Substitutions in a nanobody against a Spirochaeta thermophila response regulator receiver protein

Target: MRVLVVEDEFLSREKLSAFFSRYGAVDSAPSGQKARVLFERAIEEGLPYDCISVDLHLPDEDGLSLLASFIRREQEIGGGWFSKKLVISGDTQRNVVESAVRTGCDAYIAKPIRFKVLEERMRLIFR

Starting nanobody (the binder), numbered sequentially along the chain: DVQLVESGGGSVQAGGSLRLSCAASGKTDSIFAMGWFRQAPGKEREGVAAGFTSSGSTYYADSVKGRFTVSLDNAENTVYLQMNSLKPEDTALYYCAALDGVDDDGILIIFDRYWGQGTQVTVSS

This is the structural model for those sequences.
């Protein structure tokens, strides 16, 4: 499994990368711009990401807009391949959660992350 | 599988009201949200309103806030949309949607998304 972690805060990015590393190779990006570069490079290499984790708070763009652009790009490529889209956010208001669900996420994970629970739930996300 | 059946659409004058309903049947045990989308001719499908079964929380698009009310009957797996002060711009095909998954412990997981066939709402000026 190949994972992209998009998170601007260093410690959070390192914790998420460490968590996901047990499932496969992990790349990380501190911004939407870097995430887009890595996403397109992975497609060009023929090894697209299986999982993309996006924090909604990014320094350069809205994380849901980033996620929507990845979904649209995957639809354009076709072939039935789609990465799992995980949203990670400190915002627990239901209008924000609904926006993420409507955008097309596969999971919404509230901060602070309960990593023991998330580990158990990974099988449900990737069933 | 889950099947969604909408009803309550029709024609009404601007300023009028309509009430939509949508009943879910089949394997409904893990439905955690139900709601409404709409699509007008030549436009993208947009979210209108939704309710979460466990929390009772609701969501509304900005364009319908204050005019539309979504409600859920968890016992009947039914979602309602009360539409008041209708405008010609509300004319669309209205779809019921349901989300199957898990919503607890700060983690929401979507297994499947289900759609109804749609019910037409027409608002004349």

All structures and changes in binding described here are computed predictions, not measurements.

1. Q: The binder's Y59, in CDR2, lies against target N95 and E98 and hydrogen-bonds to target R102. What happens to binding in the Y59D variant?

A: It is predicted to fall sharply, so the starting design remains the parent sequence. D59 only grazes target E98 and R102, and binder S57 leaves target R94. Aspartate probably lacks the ring's reach, and its charge may repel E98.

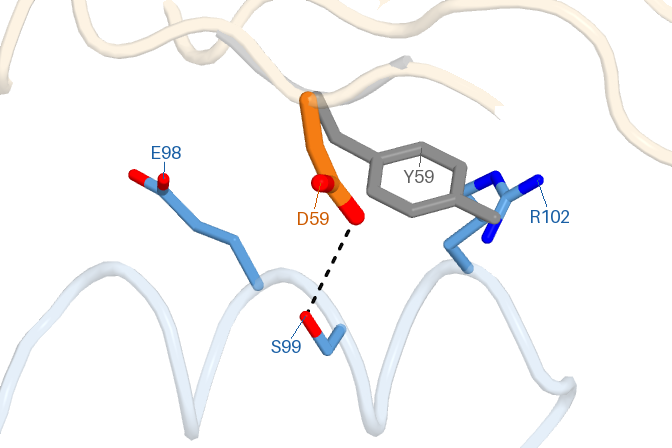
Y59D near target E98 and R102, with the old side chain gray, the new one orange and target residues blue. Here and below, any dashes link polar atoms that lie close in one sampled model; the text counts only contacts that most of the models share.

2. Q: In the binder's CDR3, D103 forms a salt bridge with target R94, while I110 touches target C105 and pairs backbones with D106. What is D103Y+I110M likely to do to binding?

A: Little, by prediction, and the parent sequence stays. Y103 makes no lasting contact, and M110 meets target I109, L118 and R121 in a different pose. That shift makes either substitution hard to judge.

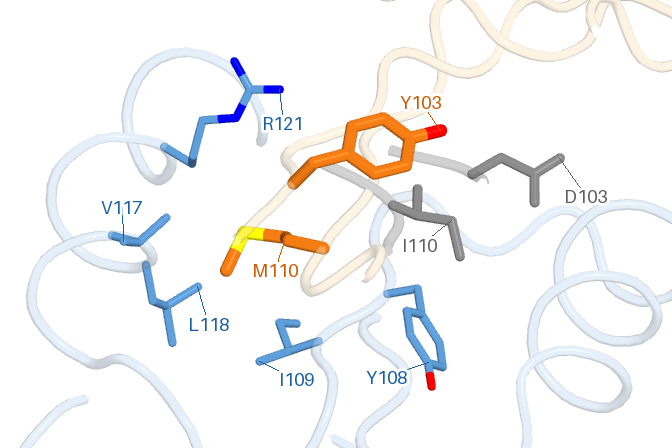
D103Y+I110M with target I109, L118 and R121.

3. Q: Binder L99 rests on target V101, binder D100 has no regular partner, and binder I110 sits at target C105 and D106. What does L99T+D100E+I110V do to binding?

A: It greatly weakens predicted binding and is dropped. No reliable pose emerges. Polar threonine may suit V101 poorly, but this step cannot separate the substitutions.

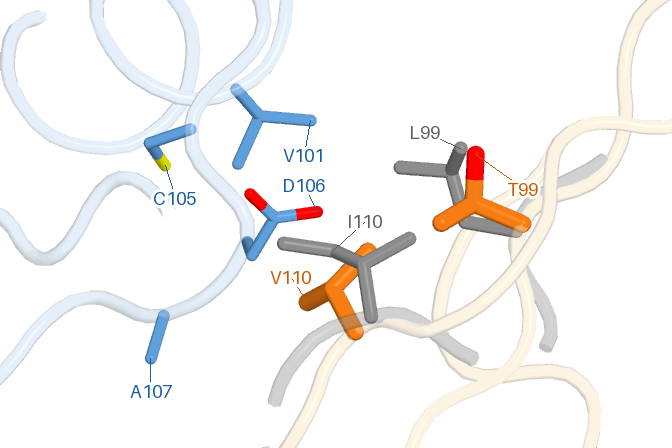
L99T and I110V with target V101, C105 and D106.

4. Q: Binder Y59 contacts target N95, E98 and R102, binder D104 pairs with target R121, and binder F111 lies on target L124 and R127. Where does Y59M+D104L+F111N stand relative to the parent sequence?

A: Far behind in predicted binding, with no trustworthy pose, so it is discarded. Losing a hydrogen-bonding ring, a negative charge or a nonpolar contact could each contribute.

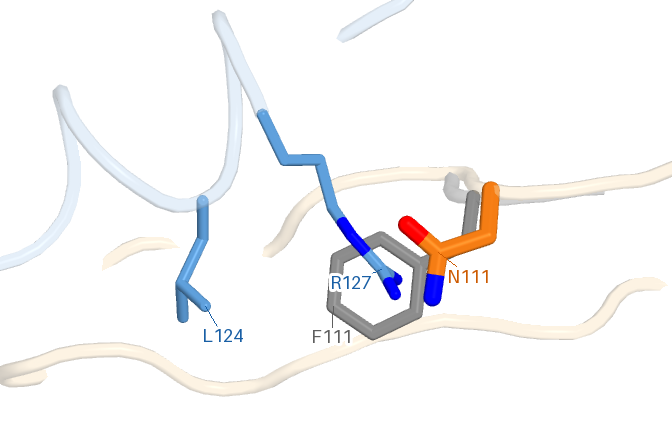
F111N with target L124 and R127.

5. Q: Binder I107 nestles against target I109, V117 and L118. How would you characterise the impact of I107K on the bound state?

A: The modelled bound state is strongly destabilised, and isoleucine stays. The pose is uncertain, but lysine would likely put a positive charge on a hydrophobic patch bordered by target R114 and R121.

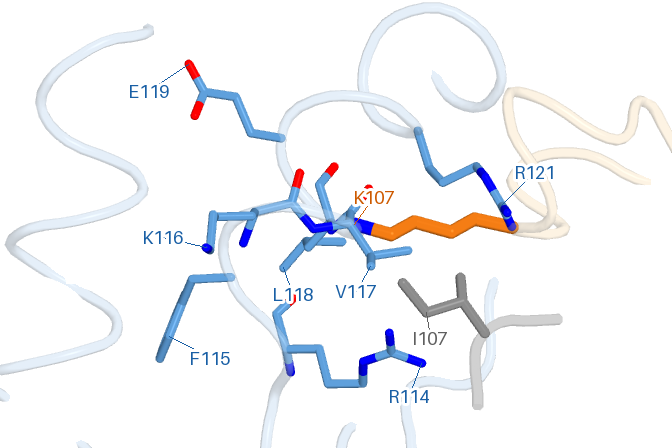
I107K with target R114, V117, L118 and R121.

6. Q: Binder S55 brushes target R94, binder D103 forms a salt bridge with it, and binder Y59 contacts target N95, E98 and R102. Should S55E+Y59H+D103E go into an affinity-maturation round?

A: It is optional; predicted binding is about unchanged, and the parent sequence stays. E55 rests on target R94 and E103 keeps the salt bridge. H59 touches the same target residues as tyrosine, hydrogen-bonding to E98, so another polar ring seems acceptable in this combination.

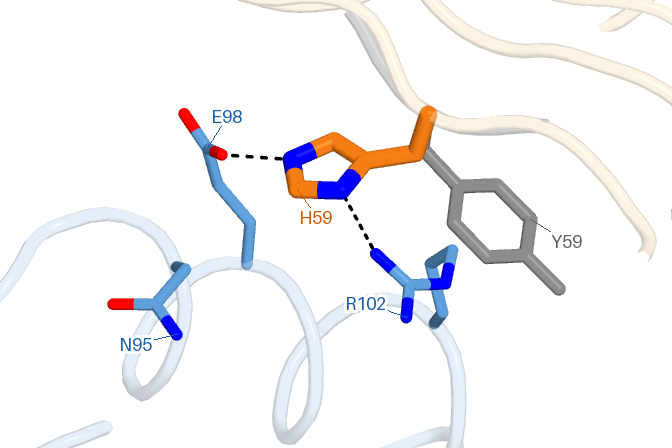
Y59H with target N95, E98 and R102.

7. Q: Binder I107 covers target I109, V117 and L118. Binder R113, in CDR3, touches target G104 and hydrogen-bonds to the backbone of V101 and C105. What happens to binding in the I107V+R113M variant?

A: It is expected to drop steeply, and the pair is rejected. The model finds no convincing pose. Valine offers less nonpolar surface and methionine cannot replace arginine's hydrogen bonds, so either may be responsible.

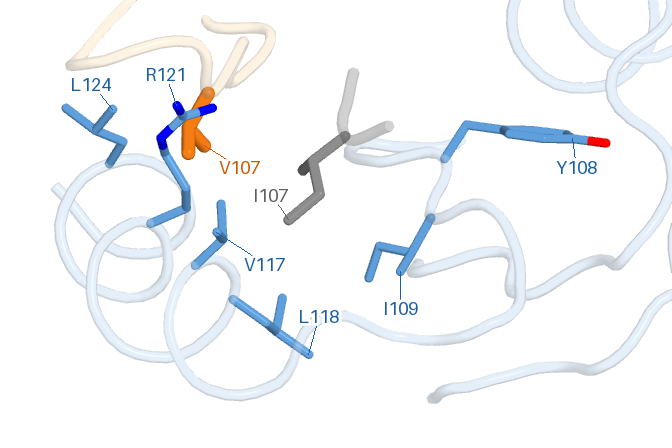
I107V with target I109, V117 and L118.

8. Q: Binder R113 reaches the target backbone at V101 and C105. What is R113Q alone likely to do to binding?

A: It is predicted to diminish it greatly, leaving no dependable pose, so arginine stays. Glutamine can donate hydrogen bonds, but is shorter and uncharged, and probably cannot engage the carbonyls at this helix end as well.

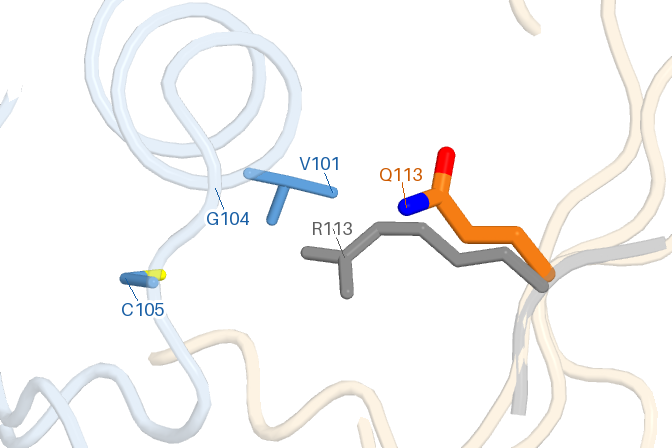
R113Q with target V101, G104 and C105.

9. Q: Binder I107 sits on the target's I109, V117 and L118 patch. What does I107Y do to binding?

A: It weakens predicted binding and is not kept. Y107 touches target I109, A110, R114 and V117 and hydrogen-bonds to the R114 backbone. However, the L118 contact disappears, as does the salt bridge from binder D105 to target R121. The ring may be too bulky to seat like isoleucine.

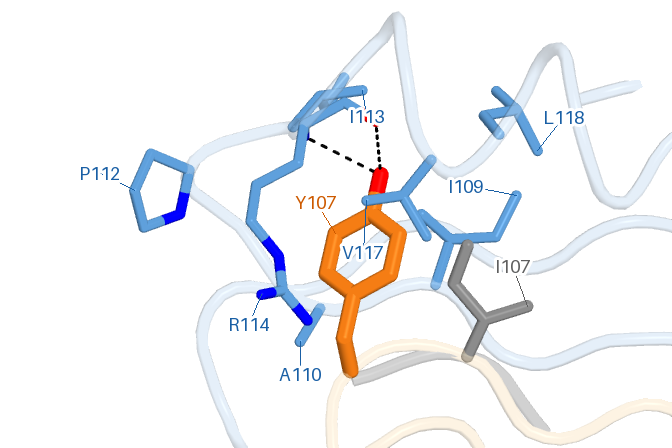
I107Y with target I109, A110, R114, V117 and L118.

10. Q: Binder F52, in CDR2, leans on target R94 and E98. Binder G106 and I110 pair backbones with target A110 and D106, respectively. Where does F52Y+G106W+I110D stand against the parent sequence?

A: Far behind in predicted binding, without a credible pose, and it is set aside. Tryptophan might crowd the backbone pairing and aspartate might repel target D106, though neither is tested alone.

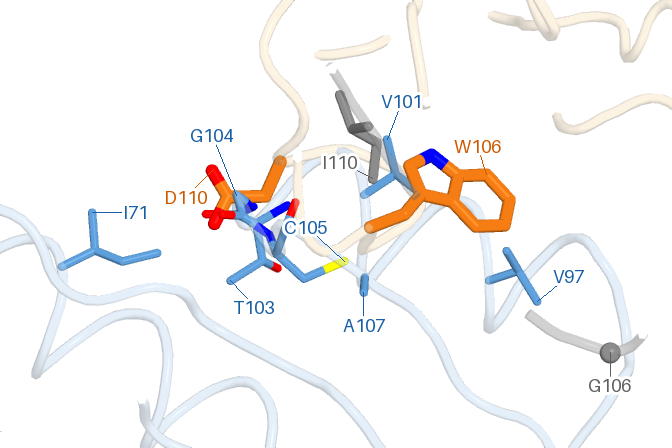
G106W and I110D with target V101, G104, C105 and A107.

11. Q: Binder F52 touches target R94 and E98, binder L99 touches target V101, and binder L108 lies on target Y108, pairing backbones with it. How does F52I+L99I+L108M affect the bound state?

A: It is predicted to be severely destabilised, so the parent sequence stands. All the new side chains remain nonpolar, which suggests shape matters, but without a reliable pose the cause is unclear.

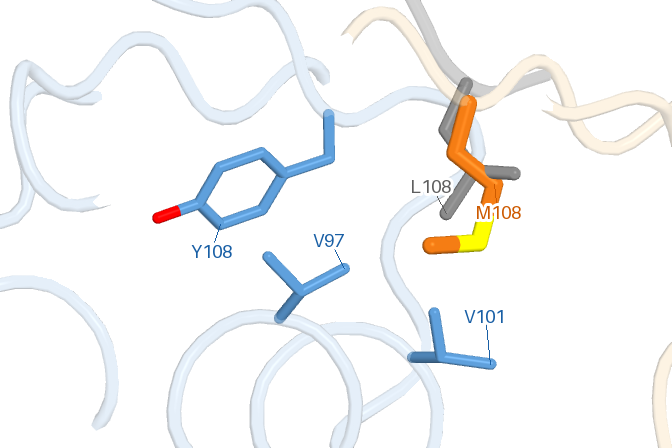
L108M with target V97, V101 and Y108.

12. Q: Binder R113 lies over target G104, bonded to the backbone on either side. Should R113V go into an affinity-maturation round?

A: No; predicted binding suffers badly and the pose is unresolved. Valine's side chain cannot donate hydrogen bonds. Together with the glutamine result, this points to a need for arginine's long reach and charged tip.

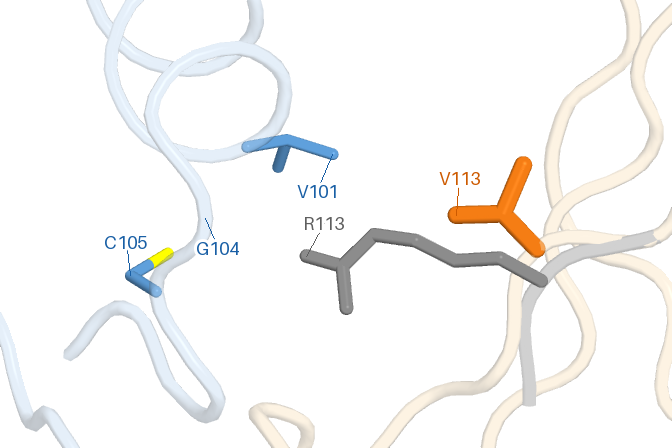
R113V with target V101, G104 and C105.

13. Q: Binder L99 contacts target V101, binder V102 skims target R121 and L124, and binder D104 forms a salt bridge with R121. What happens to binding in the L99T+V102I+D104E variant?

A: It is predicted to go far down, with no secure pose, and the variant is dropped. L99T also appears in step 3, making it a suspect, but the longer side chains at 102 and 104 could also disturb CDR3.

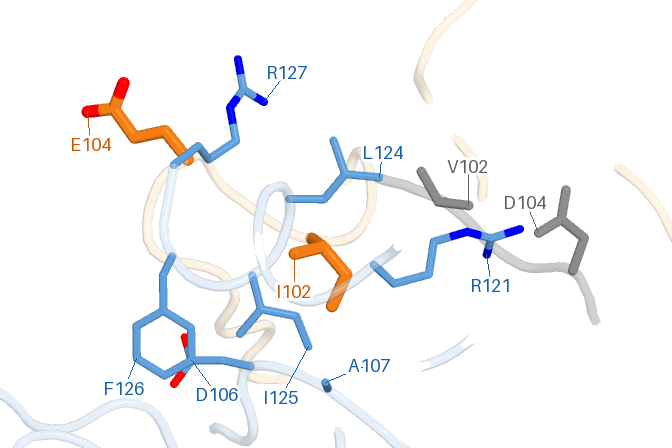
V102I and D104E with target R121, L124 and R127.

14. Q: Binder D100 has no lasting target contact, and binder F111 rests on target L124 and R127. What is D100E+F111L likely to do to binding?

A: It is predicted to enhance it, and this becomes the parent sequence. E100 still has no partner, while L111 keeps both contacts and adds a hydrogen bond from its backbone to target R127. Elsewhere, binder F32 meets target V101 and binder S55 bonds to target E98, as CDR2 gives up contacts with target R94 and N95. Leucine may let the loop settle better, but the gain belongs to the pair.

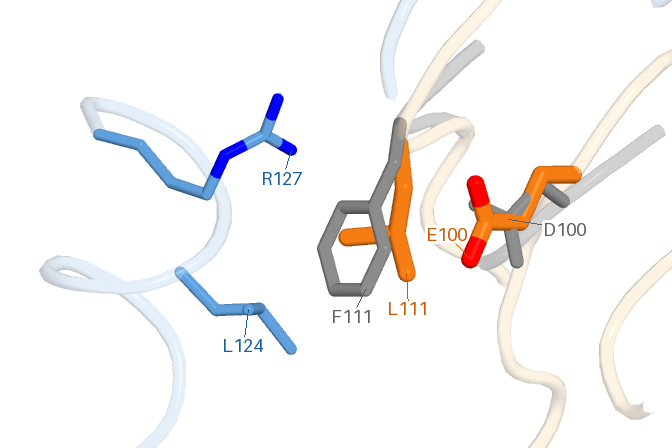
D100E+F111L with target L124 and R127.

15. Q: Binder I110 now touches target V101 and D106, pairing backbones with the latter. What does I110V do to binding?

A: It strengthens predicted binding and joins the parent sequence. V110 keeps its hold on target D106 but leaves V101. Binder F52 gains target V101 and R102, and binder Y59 hydrogen-bonds to target E98. Valine suits a strand, and its smaller size may let CDR2 settle against the helix. This result makes I110V an unlikely cause of the loss in step 3.

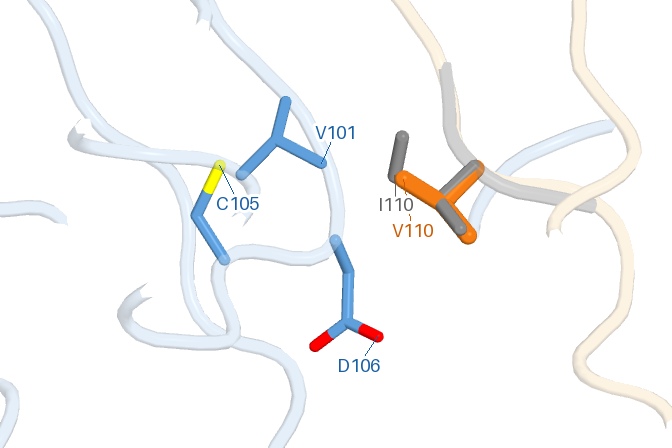
I110V with target V101, C105 and D106.

16. Q: Binder S57 now hydrogen-bonds to target E98, binder L99 only grazes target V101, and binder G101 has no steady partner. Where does S57N+L99V+G101A stand relative to the parent sequence?

A: Ahead in predicted binding, so all three carry forward. N57 keeps the hydrogen bond and also presses against target E98, V99 sits on target V101, and A101 remains without a partner. Binder R113 trades its salt bridge to target D106 and its bond to the G104 backbone for a bond to the V101 backbone. Closer packing or a stiffer CDR3 may help, but no substitution is isolated.

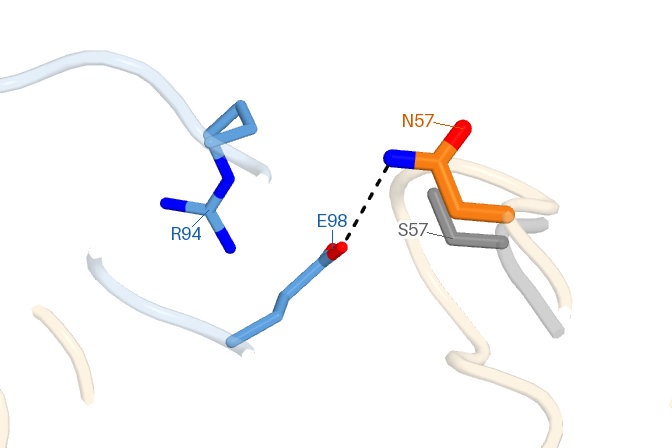
S57N with target R94 and E98.

17. Q: Binder Y59 contacts target E98 and R102, binder D105 forms salt bridges with target R114 and R121, and binder I107 covers target I109, V117 and L118. How does Y59S+D105S+I107V affect the bound state?

A: It is predicted to be destabilised, and the parent sequence stays. S59 scarcely reaches target R102, S105 loses both salt bridges, and V107 touches target I109 and R121 but leaves V117 and L118. Each smaller side chain gives something up, so the cost may be shared.

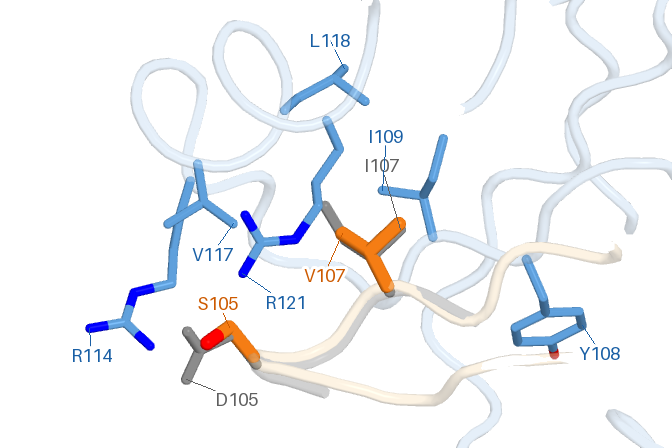
D105S and I107V with target I109, R114, V117, L118 and R121.

The best design comes from step 16 and carries S57N+L99V+D100E+G101A+I110V+F111L. Its modelled interface is confident, and its predicted binding is far better than the starting design's.

Final sequence: DVQLVESGGGSVQAGGSLRLSCAASGKTDSIFAMGWFRQAPGKEREGVAAGFTSSGNTYYADSVKGRFTVSLDNAENTVYLQMNSLKPEDTALYYCAAVEAVDDDGILIVLDRYWGQGTQVTVSS

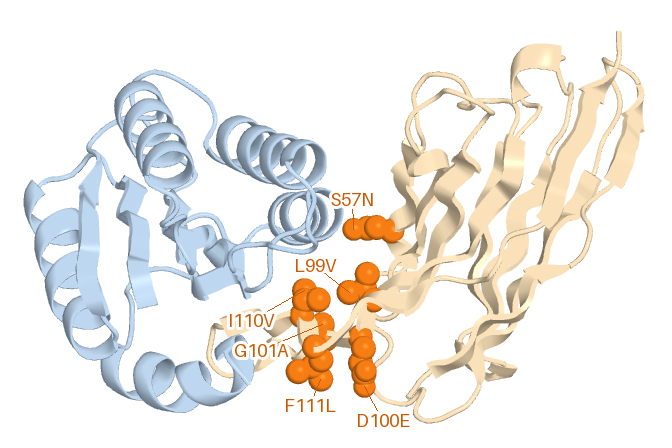
The final complex, with the target pale blue, the binder pale orange and side chains that differ from the start as orange spheres.

What does this target want? The predictions favor a CDR3 that runs along its exposed strand, with binder G106, L108 and V110 pairing backbones with target A110, Y108 and D106. Aliphatic side chains cover the nearby surface: binder I107 on target I109, V117 and L118, binder I109 on target R121, L124 and I125, and binder L111 on target L124 and R127. Acidic binder residues D104, D105 and D112 meet the arginines around this patch.

At the target helix bearing E98, V101 and R102, the predictions favor arginine at binder 113 for the backbone, nonpolar residues at 32, 52 and 99, and hydrogen-bond donors at 55, 57 and 59 for E98, with a ring preferred at 59.

Single substitutions give the clearest guidance: the predictions favor valine over isoleucine at binder 110, and argue against replacing R113, putting lysine or tyrosine at 107, or putting aspartate at 59. The other preferences rest on combined substitutions or modelled contacts and are less certain.